Reading substitutions in a minibinder

The target is a core-binding (CB) domain-containing protein from Bacillota.

Target sequence: MPAYRDKERNTWYSSFKYKDWSGKSRSKTKRGFATKKEAQNWENQFKLREFHELDMRFDKFYKLYLEYCQKRFKLNTVKTKDQIFTFHILTFFEEKRMNEITPAMVTAWQNILLDERDDENRSYSMTYLKTIHNQLSAIFNHACRFYNLPKNPARTVGNTG

Starting minibinder: DPPEPPEFMDSEAAYEFAREMRKVIREAIERGESEAEVEARLLAVIKGMAGRLPPPHLRRLFRLFRRYARMRMLIRNQ

Co-folded model of the target and the binder:
């Protein structure tokens, strides 16, 4: 898309419509570029980063992650991952935006699991707790590697095991 | 291989339960429902699944999802 001139400020700006990850139409305007080419490059970089700040709901991102896993892992491994996500991870994180999940939220989630008891007052095993944490860390690593998430919020929080 | 999840999570009925519980919690939070209203919705899901899962499994799932719901409501309000 062409850049536009701001004659009053002797600068260039980019203004365009795009669809976010959910298909919703949005507008973006960025002003103050010294050259036309800088404005055009910024617009191109913005469009290439359609997962900009990865403002996707966790549950929607999980569908992408699960599709990736289904092509690379054995069926039983994918089933185990989906069980852990379904019962322990999606229940807490499903509506949260990937880029808004903080280490503090991960700690709050871990505390729920650490405090869980069955009818005989038994806690989850350390091995199971570590497995659950590693599954959360794995989806955030995937987001960092392939979707430009800046940091893994589960990595900076030690696992429970 | 990682350790397997607890046995009560190994059935299709438990999966259906988990998905329905998450849906109920999500919708209730979006509506701004009270903690008591959310719990009533979770109990309705439990009653609808009677006979498809053993009672100890239903109790465990109810407690687990109720705790998640309470925490999500607290974090939403902050």
């Amino acid at each position: 898309m062409p850049a536009y001139r701001d004659k009053e400020r002797n600068t260039w700006y980019s203004s365009f419509k795009y669809k976010d990850w959910s298909g919703k139409s949005r507008s973006k305007t960025k002003r103050g570029f010294a050259t036309k080419k800088e404005a055009q490059n910024w617009e191109n970089q913005f469009k290439l980063r359609e997962f900009h700040e990865l403002d996707m709901r966790f549950d929607k991102f999980y569908k992408l992650y699960l599709e990736y896993c289904q092509k690379r892992f054995k069926l039983n491994t994918v089933k185990t991952k989906d069980q852990i996500f379904t019962f322990h991870i999606l229940t807490f994180f499903e509506e949260k935006r990937m880029n808004e999940i903080t280490p503090a939220m991960v700690t709050a989630w871990q505390n729920i699991l650490l405090d869980e008891r069955d009818d005989e007052n038994r806690s989850y095993s350390m091995t199971y707790l570590k497995t659950i944490h590693n599954q959360l860390s794995a989806i955030f690593n995937h987001a960092c590697r392939f979707y430009n998430l800046p940091k893994n919020p589960a990595r900076t929080v030690g696992n429970t095991g | 291989d990682p350790p397997e999840p607890p046995e009560f999570m190994d059935s299709e009925a438990a999966y259906e339960f988990a998905r329905e519980m998450r849906k109920v919690i999500r919708e209730a939070i979006e509506r701004g429902e009270s903690e008591a209203e959310v719990e009533a919705r979770l109990l309705a899901v439990i009653k609808g699944m009677a006979g498809r899962l053993p009672p100890p499994h239903l109790r465990r799932l109810f407690r687990l999802f109720r705790r998640y719901a309470r925490m999500r409501m607290l974090i939403r309000n902050q």

All structures here are computed rather than measured, as is every verdict on whether binding rises, falls or holds.

Round 1 makes Pro5Arg and Pro6Gln in the binder's first helix. Both prolines rest on the target's Tyr128, and Pro5 also touches its Gln83. Is it true that predicted binding would be unaffected?

Result: No, it rises, and this variant becomes the incumbent, the best design so far. Neither new residue keeps a steady contact, but binder Arg63 gains a salt bridge to target Glu116. The benefit may be indirect and cannot be assigned to either substitution.

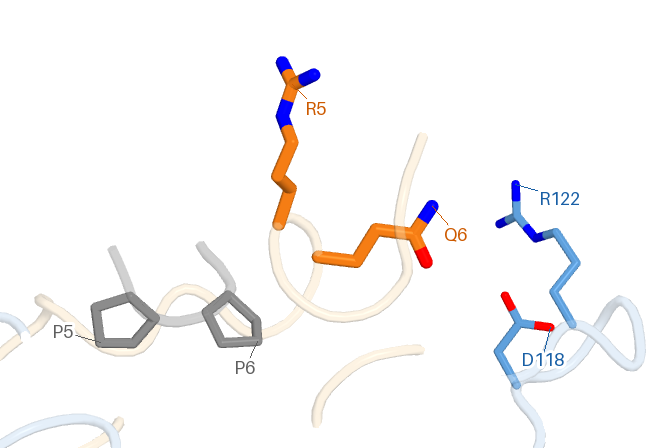
Pro5Arg and Pro6Gln near target Asp118 and Arg122, with the old binder laid onto the new pose, old side chains gray, new ones orange and target residues blue. Dashes in these pictures mark polar contacts in a single prediction; the description keeps to bonds found in a majority of the models.

Round 2 combines Ala18Val in helix 2 with Arg67Glu in helix 4. Ala18 sits against target Phe87, while Arg67 touches the target's Ile112 and pairs with its Asp115. Would we regret ordering this variant?

Result: Probably; predicted binding gets far worse, and no reliable pose emerges. Valine could crowd Phe87, or glutamate could repel Asp115, but the pair does not separate these possibilities.

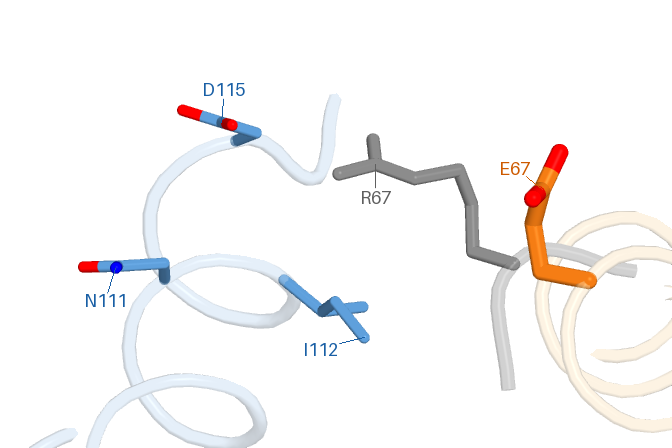
Arg67Glu with target Asn111, Ile112 and Asp115.

Round 3 tries Pro56Lys in helix 4, where the proline only grazes target Asp119. Assume it is introduced: is binding predicted to drop?

Result: No, it stays about level, and the incumbent stands. Lysine also just brushes Asp119. A nearby opposite charge apparently offers little unless a salt bridge forms.

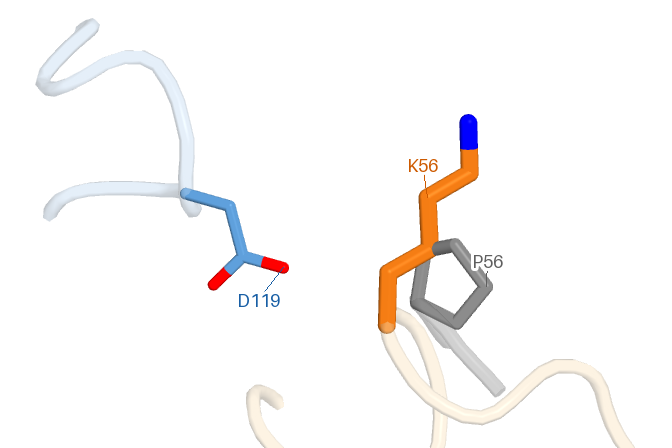
Pro56Lys beside target Asp119.

Round 4 pairs Glu7Pro with Arg59Gln. Glu7, in helix 1, has no lasting target contact; Arg59, in helix 4, forms a salt bridge with target Asp119. Would the modelled binding differ from the incumbent's?

Result: Yes, it is weaker. Neither new residue engages the target, and the Arg63 bridge to target Glu116 disappears too, although binder Glu4 gains a hydrogen bond to target Ser125. Losing charge pairs on this acidic loop is a plausible cause, but the proline may contribute.

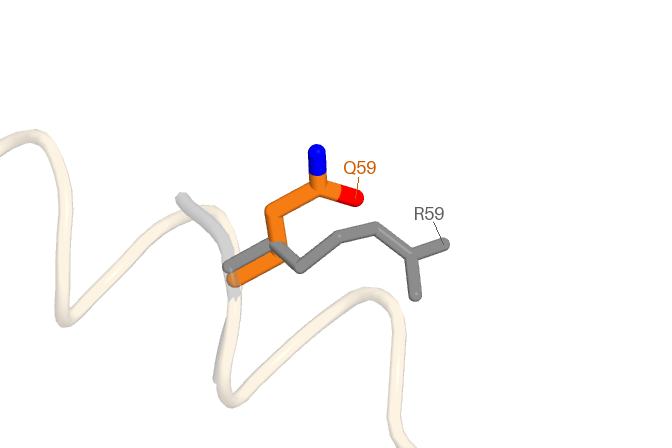
Arg59Gln, with the old binder laid onto the new pose and no target residue close enough to draw.

Round 5 tests Arg60His in helix 4. The arginine bridges to target Glu116, lies against the target's Asp118 and Tyr124, and hydrogen-bonds to that tyrosine. Which better describes the variant, a stronger predicted binder or a weaker one?

Result: A weaker one. Histidine keeps both interactions with Tyr124 but loses the two acids. Shorter and mostly neutral, it probably lacks the reach and charge this loop favors.

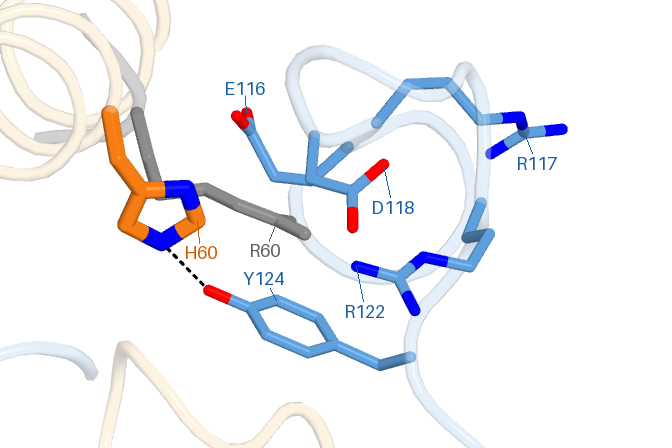
Arg60His with target Glu116, Asp118 and Tyr124.

Round 6 brings Arg60Leu and Tyr68Val. Arg60 has the loop contacts just described. Tyr68, also in helix 4, nestles among target His88, Thr91, Phe92 and Ile112 and hydrogen-bonds to the His88 backbone. Do these substitutions reduce predicted affinity?

Result: Yes, greatly, leaving no trustworthy pose. Leucine cannot form a salt bridge, and valine fills much less space than a ring, so either or both could be responsible.

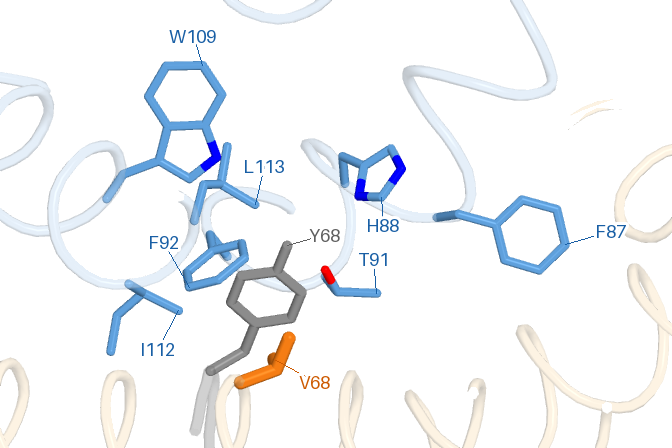
Tyr68Val among target His88, Thr91, Phe92 and Ile112.

Round 7 makes Tyr68Phe alone, removing the hydroxyl from the ring that packs in that pocket and bonds to the target's His88 backbone. Is it true that computed binding would stay the same?

Result: No, it rises by a large margin, giving a new incumbent. Phenylalanine gives up the hydrogen bond, keeps all four packing partners and adds target Trp109. Binder Arg72 also gains contact with target Glu94. The largely hydrophobic pocket seems to prefer a nonpolar ring, perhaps because burying the hydroxyl costs more than its hydrogen bond repays.

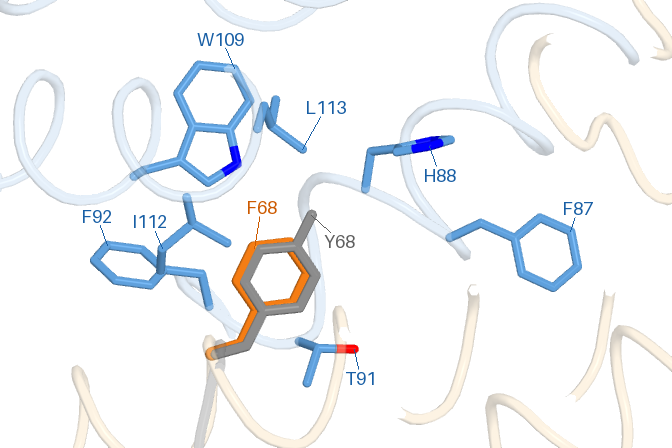
Tyr68Phe with target His88, Phe92, Trp109 and Ile112.

Round 8 combines Met9Leu and Phe68His. Met9, in the loop after helix 1, leans on target Phe87, and Phe68 fills the pocket reaching to target Trp109. Would we regret this order?

Result: Probably; binding is predicted to be far worse. Leu9 keeps Phe87 and adds packing and a backbone hydrogen bond with target Gln83. His68, however, retains only the target's Thr91 and Phe92, and binder Arg63 lets go of target Glu116 and Arg117. The smaller, polar ring is the likelier culprit, though it is not tested alone.

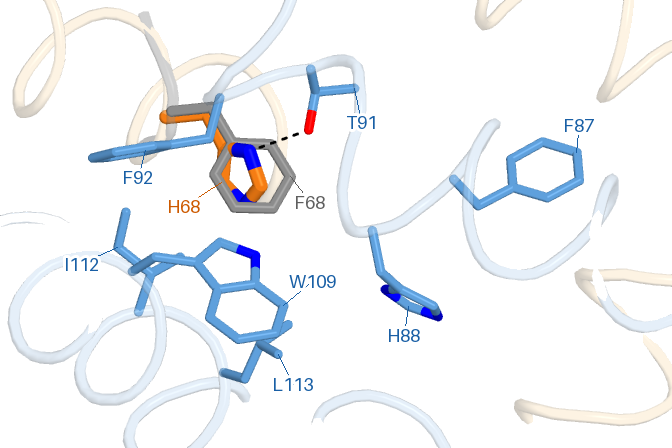
Phe68His with target Thr91, Phe92, Trp109 and Ile112.

Round 9 reverses a loop charge with Asp10Lys. The aspartate makes a salt bridge to target Lys79 and a hydrogen bond to target Gln83. Should we expect binding to drop?

Result: No, it is predicted to stay about level, and the incumbent remains. Lysine loses both bonds and merely skims Gln83. These interactions may be worth little because water competes for them.

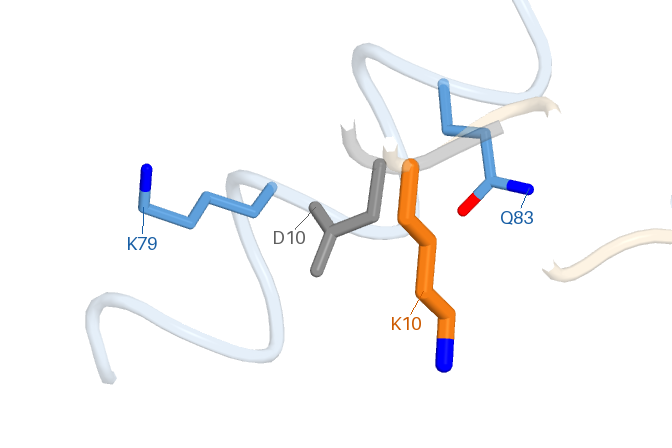
Asp10Lys near target Lys79 and Gln83.

Round 10 tries Phe65Leu in helix 4, where the ring lies against target Thr91. Would the variant be predicted to bind any differently?

Result: Yes, far more weakly. Leucine finds no steady contact and the pose shifts. Binder Met9 and Asp10 lose their partners, and new contacts, including binder Leu64 on target Phe87, do not compensate. The ring may help seat the whole binder, a larger job than its one partner suggests.

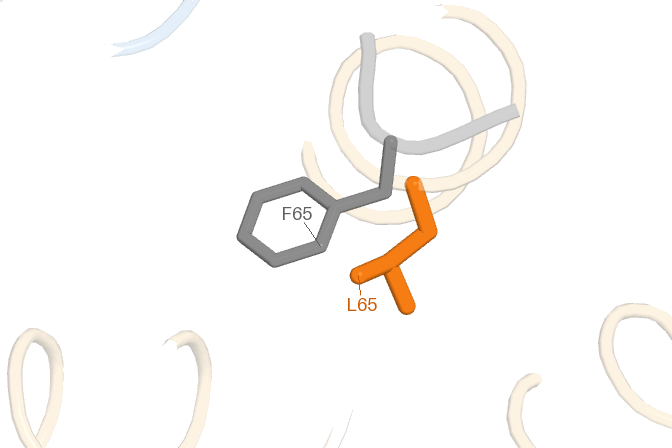
Phe65Leu, with the old binder laid onto the new pose and no target residue near enough to show.

Round 11 makes Leu64Phe and Phe68Tyr, both in helix 4. Leu64 rests on target Glu116, and Phe68 occupies the hydrophobic pocket. Is this a stronger or a weaker predicted binder than the incumbent?

Result: A much weaker one, with no dependable pose. Restoring the hydroxyl presumably undoes the gain of round 7. Earlier designs dock with Tyr68, though, so extra bulk at 64 may add to the damage.

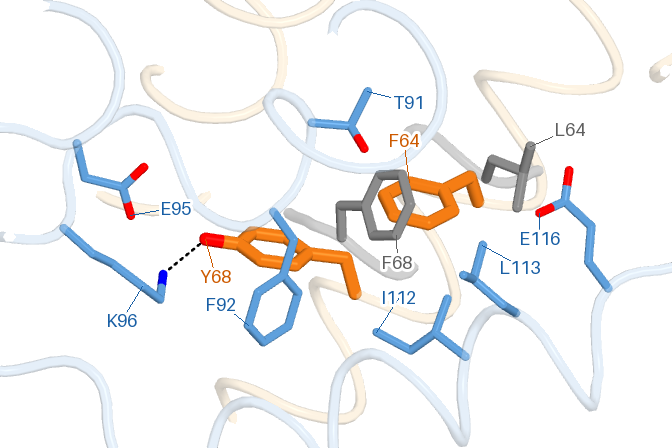
Leu64Phe and Phe68Tyr with target Thr91, Phe92, Ile112 and Glu116.

Round 12 tests Ile25Leu in helix 2, where isoleucine makes only glancing contact with target Thr91. Does it reduce the computed affinity?

Result: Yes, it does. Leucine touches Thr91 just as lightly, while binder Arg26 and Arg67 gain packing on target Glu94 and Asp115, respectively. The contacts do not explain the decline.

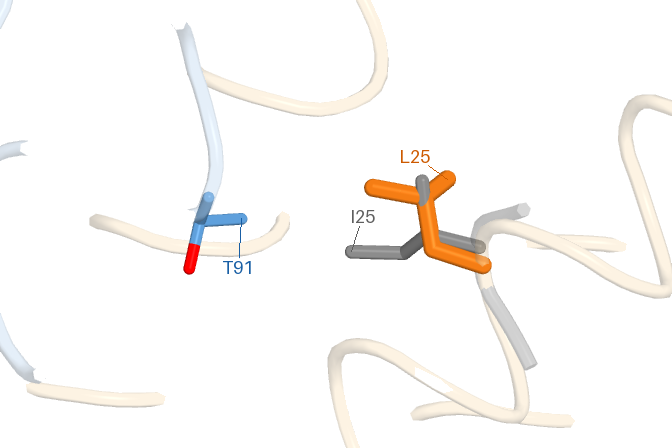
Ile25Leu beside target Thr91.

Round 13 couples Phe8Pro with Arg67Glu. Phe8, in helix 1, has no consistent target partner; Arg67 still touches target Ile112 and pairs with target Asp115. Is it true that predicted binding would be unaffected?

Result: Yes, essentially, so the incumbent stays. Pro8 makes no steady contact, and Glu67 keeps Ile112 but loses the salt bridge, which appears dispensable here. That turns suspicion toward Ala18Val in round 2, although the two backgrounds differ.

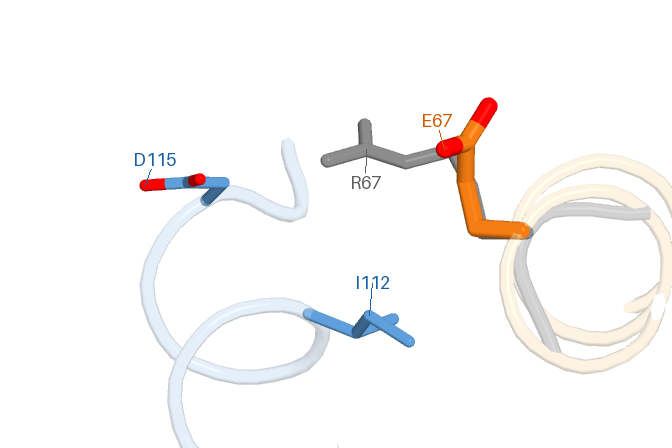
Arg67Glu with target Ile112 and Asp115.

Round 14 makes Ala18Met alone, enlarging the helix 2 residue that meets target Phe87. Is this an order we would regret?

Result: Probably; modelled binding gets worse. Methionine keeps Phe87 and adds target Thr86, and a few contacts appear elsewhere, but binder Tyr15 stops packing on target Gln83 and binder Phe68 on target His88. A larger side chain may disturb a close fit, which would also be consistent with the valine result.

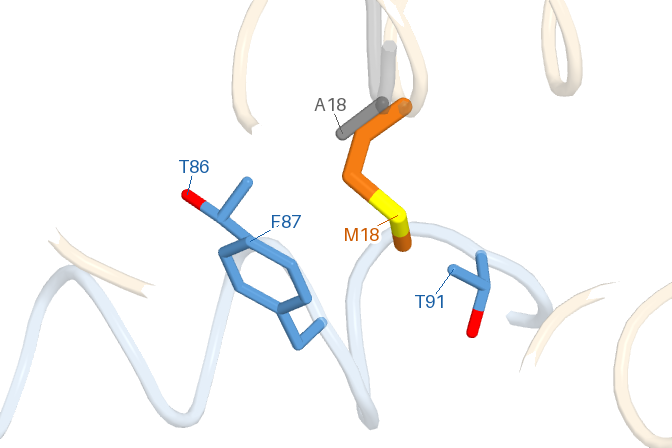
Ala18Met with target Thr86, Phe87 and Thr91.

Round 15 introduces Met9Gln and Arg19Leu. Met9 packs against target Phe87, while Arg19, in helix 2, has no stable contact. With both in place, is binding predicted to drop?

Result: No, it is predicted to rise, and this becomes the incumbent. Gln9 only brushes target Thr80 and Gln83, but Leu19 settles on target Thr86. Binder Phe8 takes up Phe87, and binder Tyr15 leaves that ring and hydrogen-bonds to target Asp82. The binder loses its Asp10 salt bridge and its Arg72 contact with target Phe92. The new nonpolar packing may drive the gain, but neither substitution is isolated.

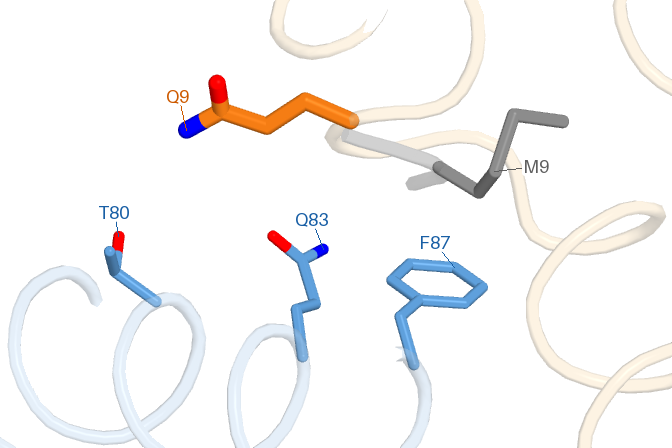
Met9Gln with target Thr80, Gln83 and Phe87.

Round 16 applies Asp10Lys to this incumbent, whose aspartate now just skims target Gln83. Would predicted binding be any different?

Result: Yes, it is weaker. Lysine skims Gln83 too, and binder Gln9 gains contact with target Phe87, so the contacts offer no clear reason. A substitution that is neutral in one background can evidently cost something in another.

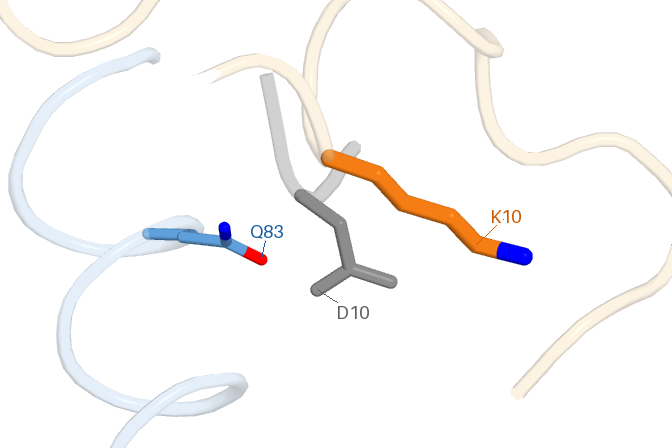
Asp10Lys beside target Gln83.

The best design overall comes from round 15 and carries Pro5Arg, Pro6Gln, Met9Gln, Arg19Leu and Tyr68Phe. It is predicted to bind far better than the start, with a confidently modelled interface.

Final sequence: DPPERQEFQDSEAAYEFALEMRKVIREAIERGESEAEVEARLLAVIKGMAGRLPPPHLRRLFRLFRRFARMRMLIRNQ

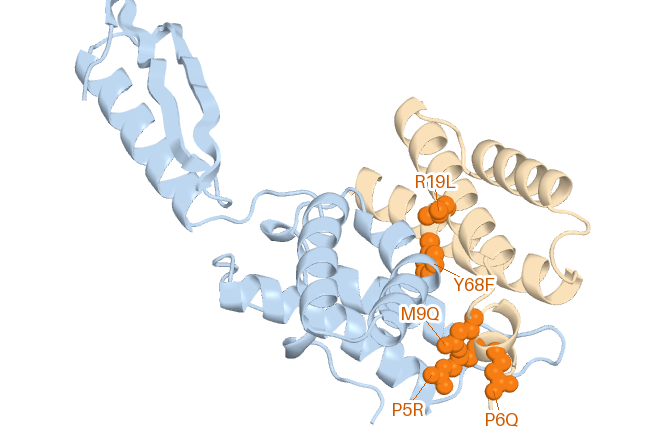
The whole final complex, with the target pale blue, the binder pale orange and side chains that differ from the start as orange spheres.

What, then, does this target want? The predictions favor a nonpolar center, with phenylalanine at binder position 68, among target His88, Thr91, Phe92 and Ile112, and another at 65, against target Phe87 and Thr91. Binder Phe8, Ala14, Ala18 and Leu61 also cover Phe87, while Met71 and Ile75 cover Phe92. Position 18 does best small, and leucine at 19 appears to suit target Thr86.

Around that center, the predictions favor long, positive side chains facing the target's acids: binder Arg59, Arg60 and Arg63 toward Glu116 and Asp119, with the clearest evidence at 60. Binder Arg22, Arg26 and Arg72 pair with target Glu94, though none is tested. Positions 56 and 67 seem more tolerant.

The modelling argues against a polar or small residue at 68, leucine at 65 or 25, added bulk at 18 and possibly 64, and loss of charge at 60. It also cautions against assuming that lysine at 10 is harmless once its neighbors change.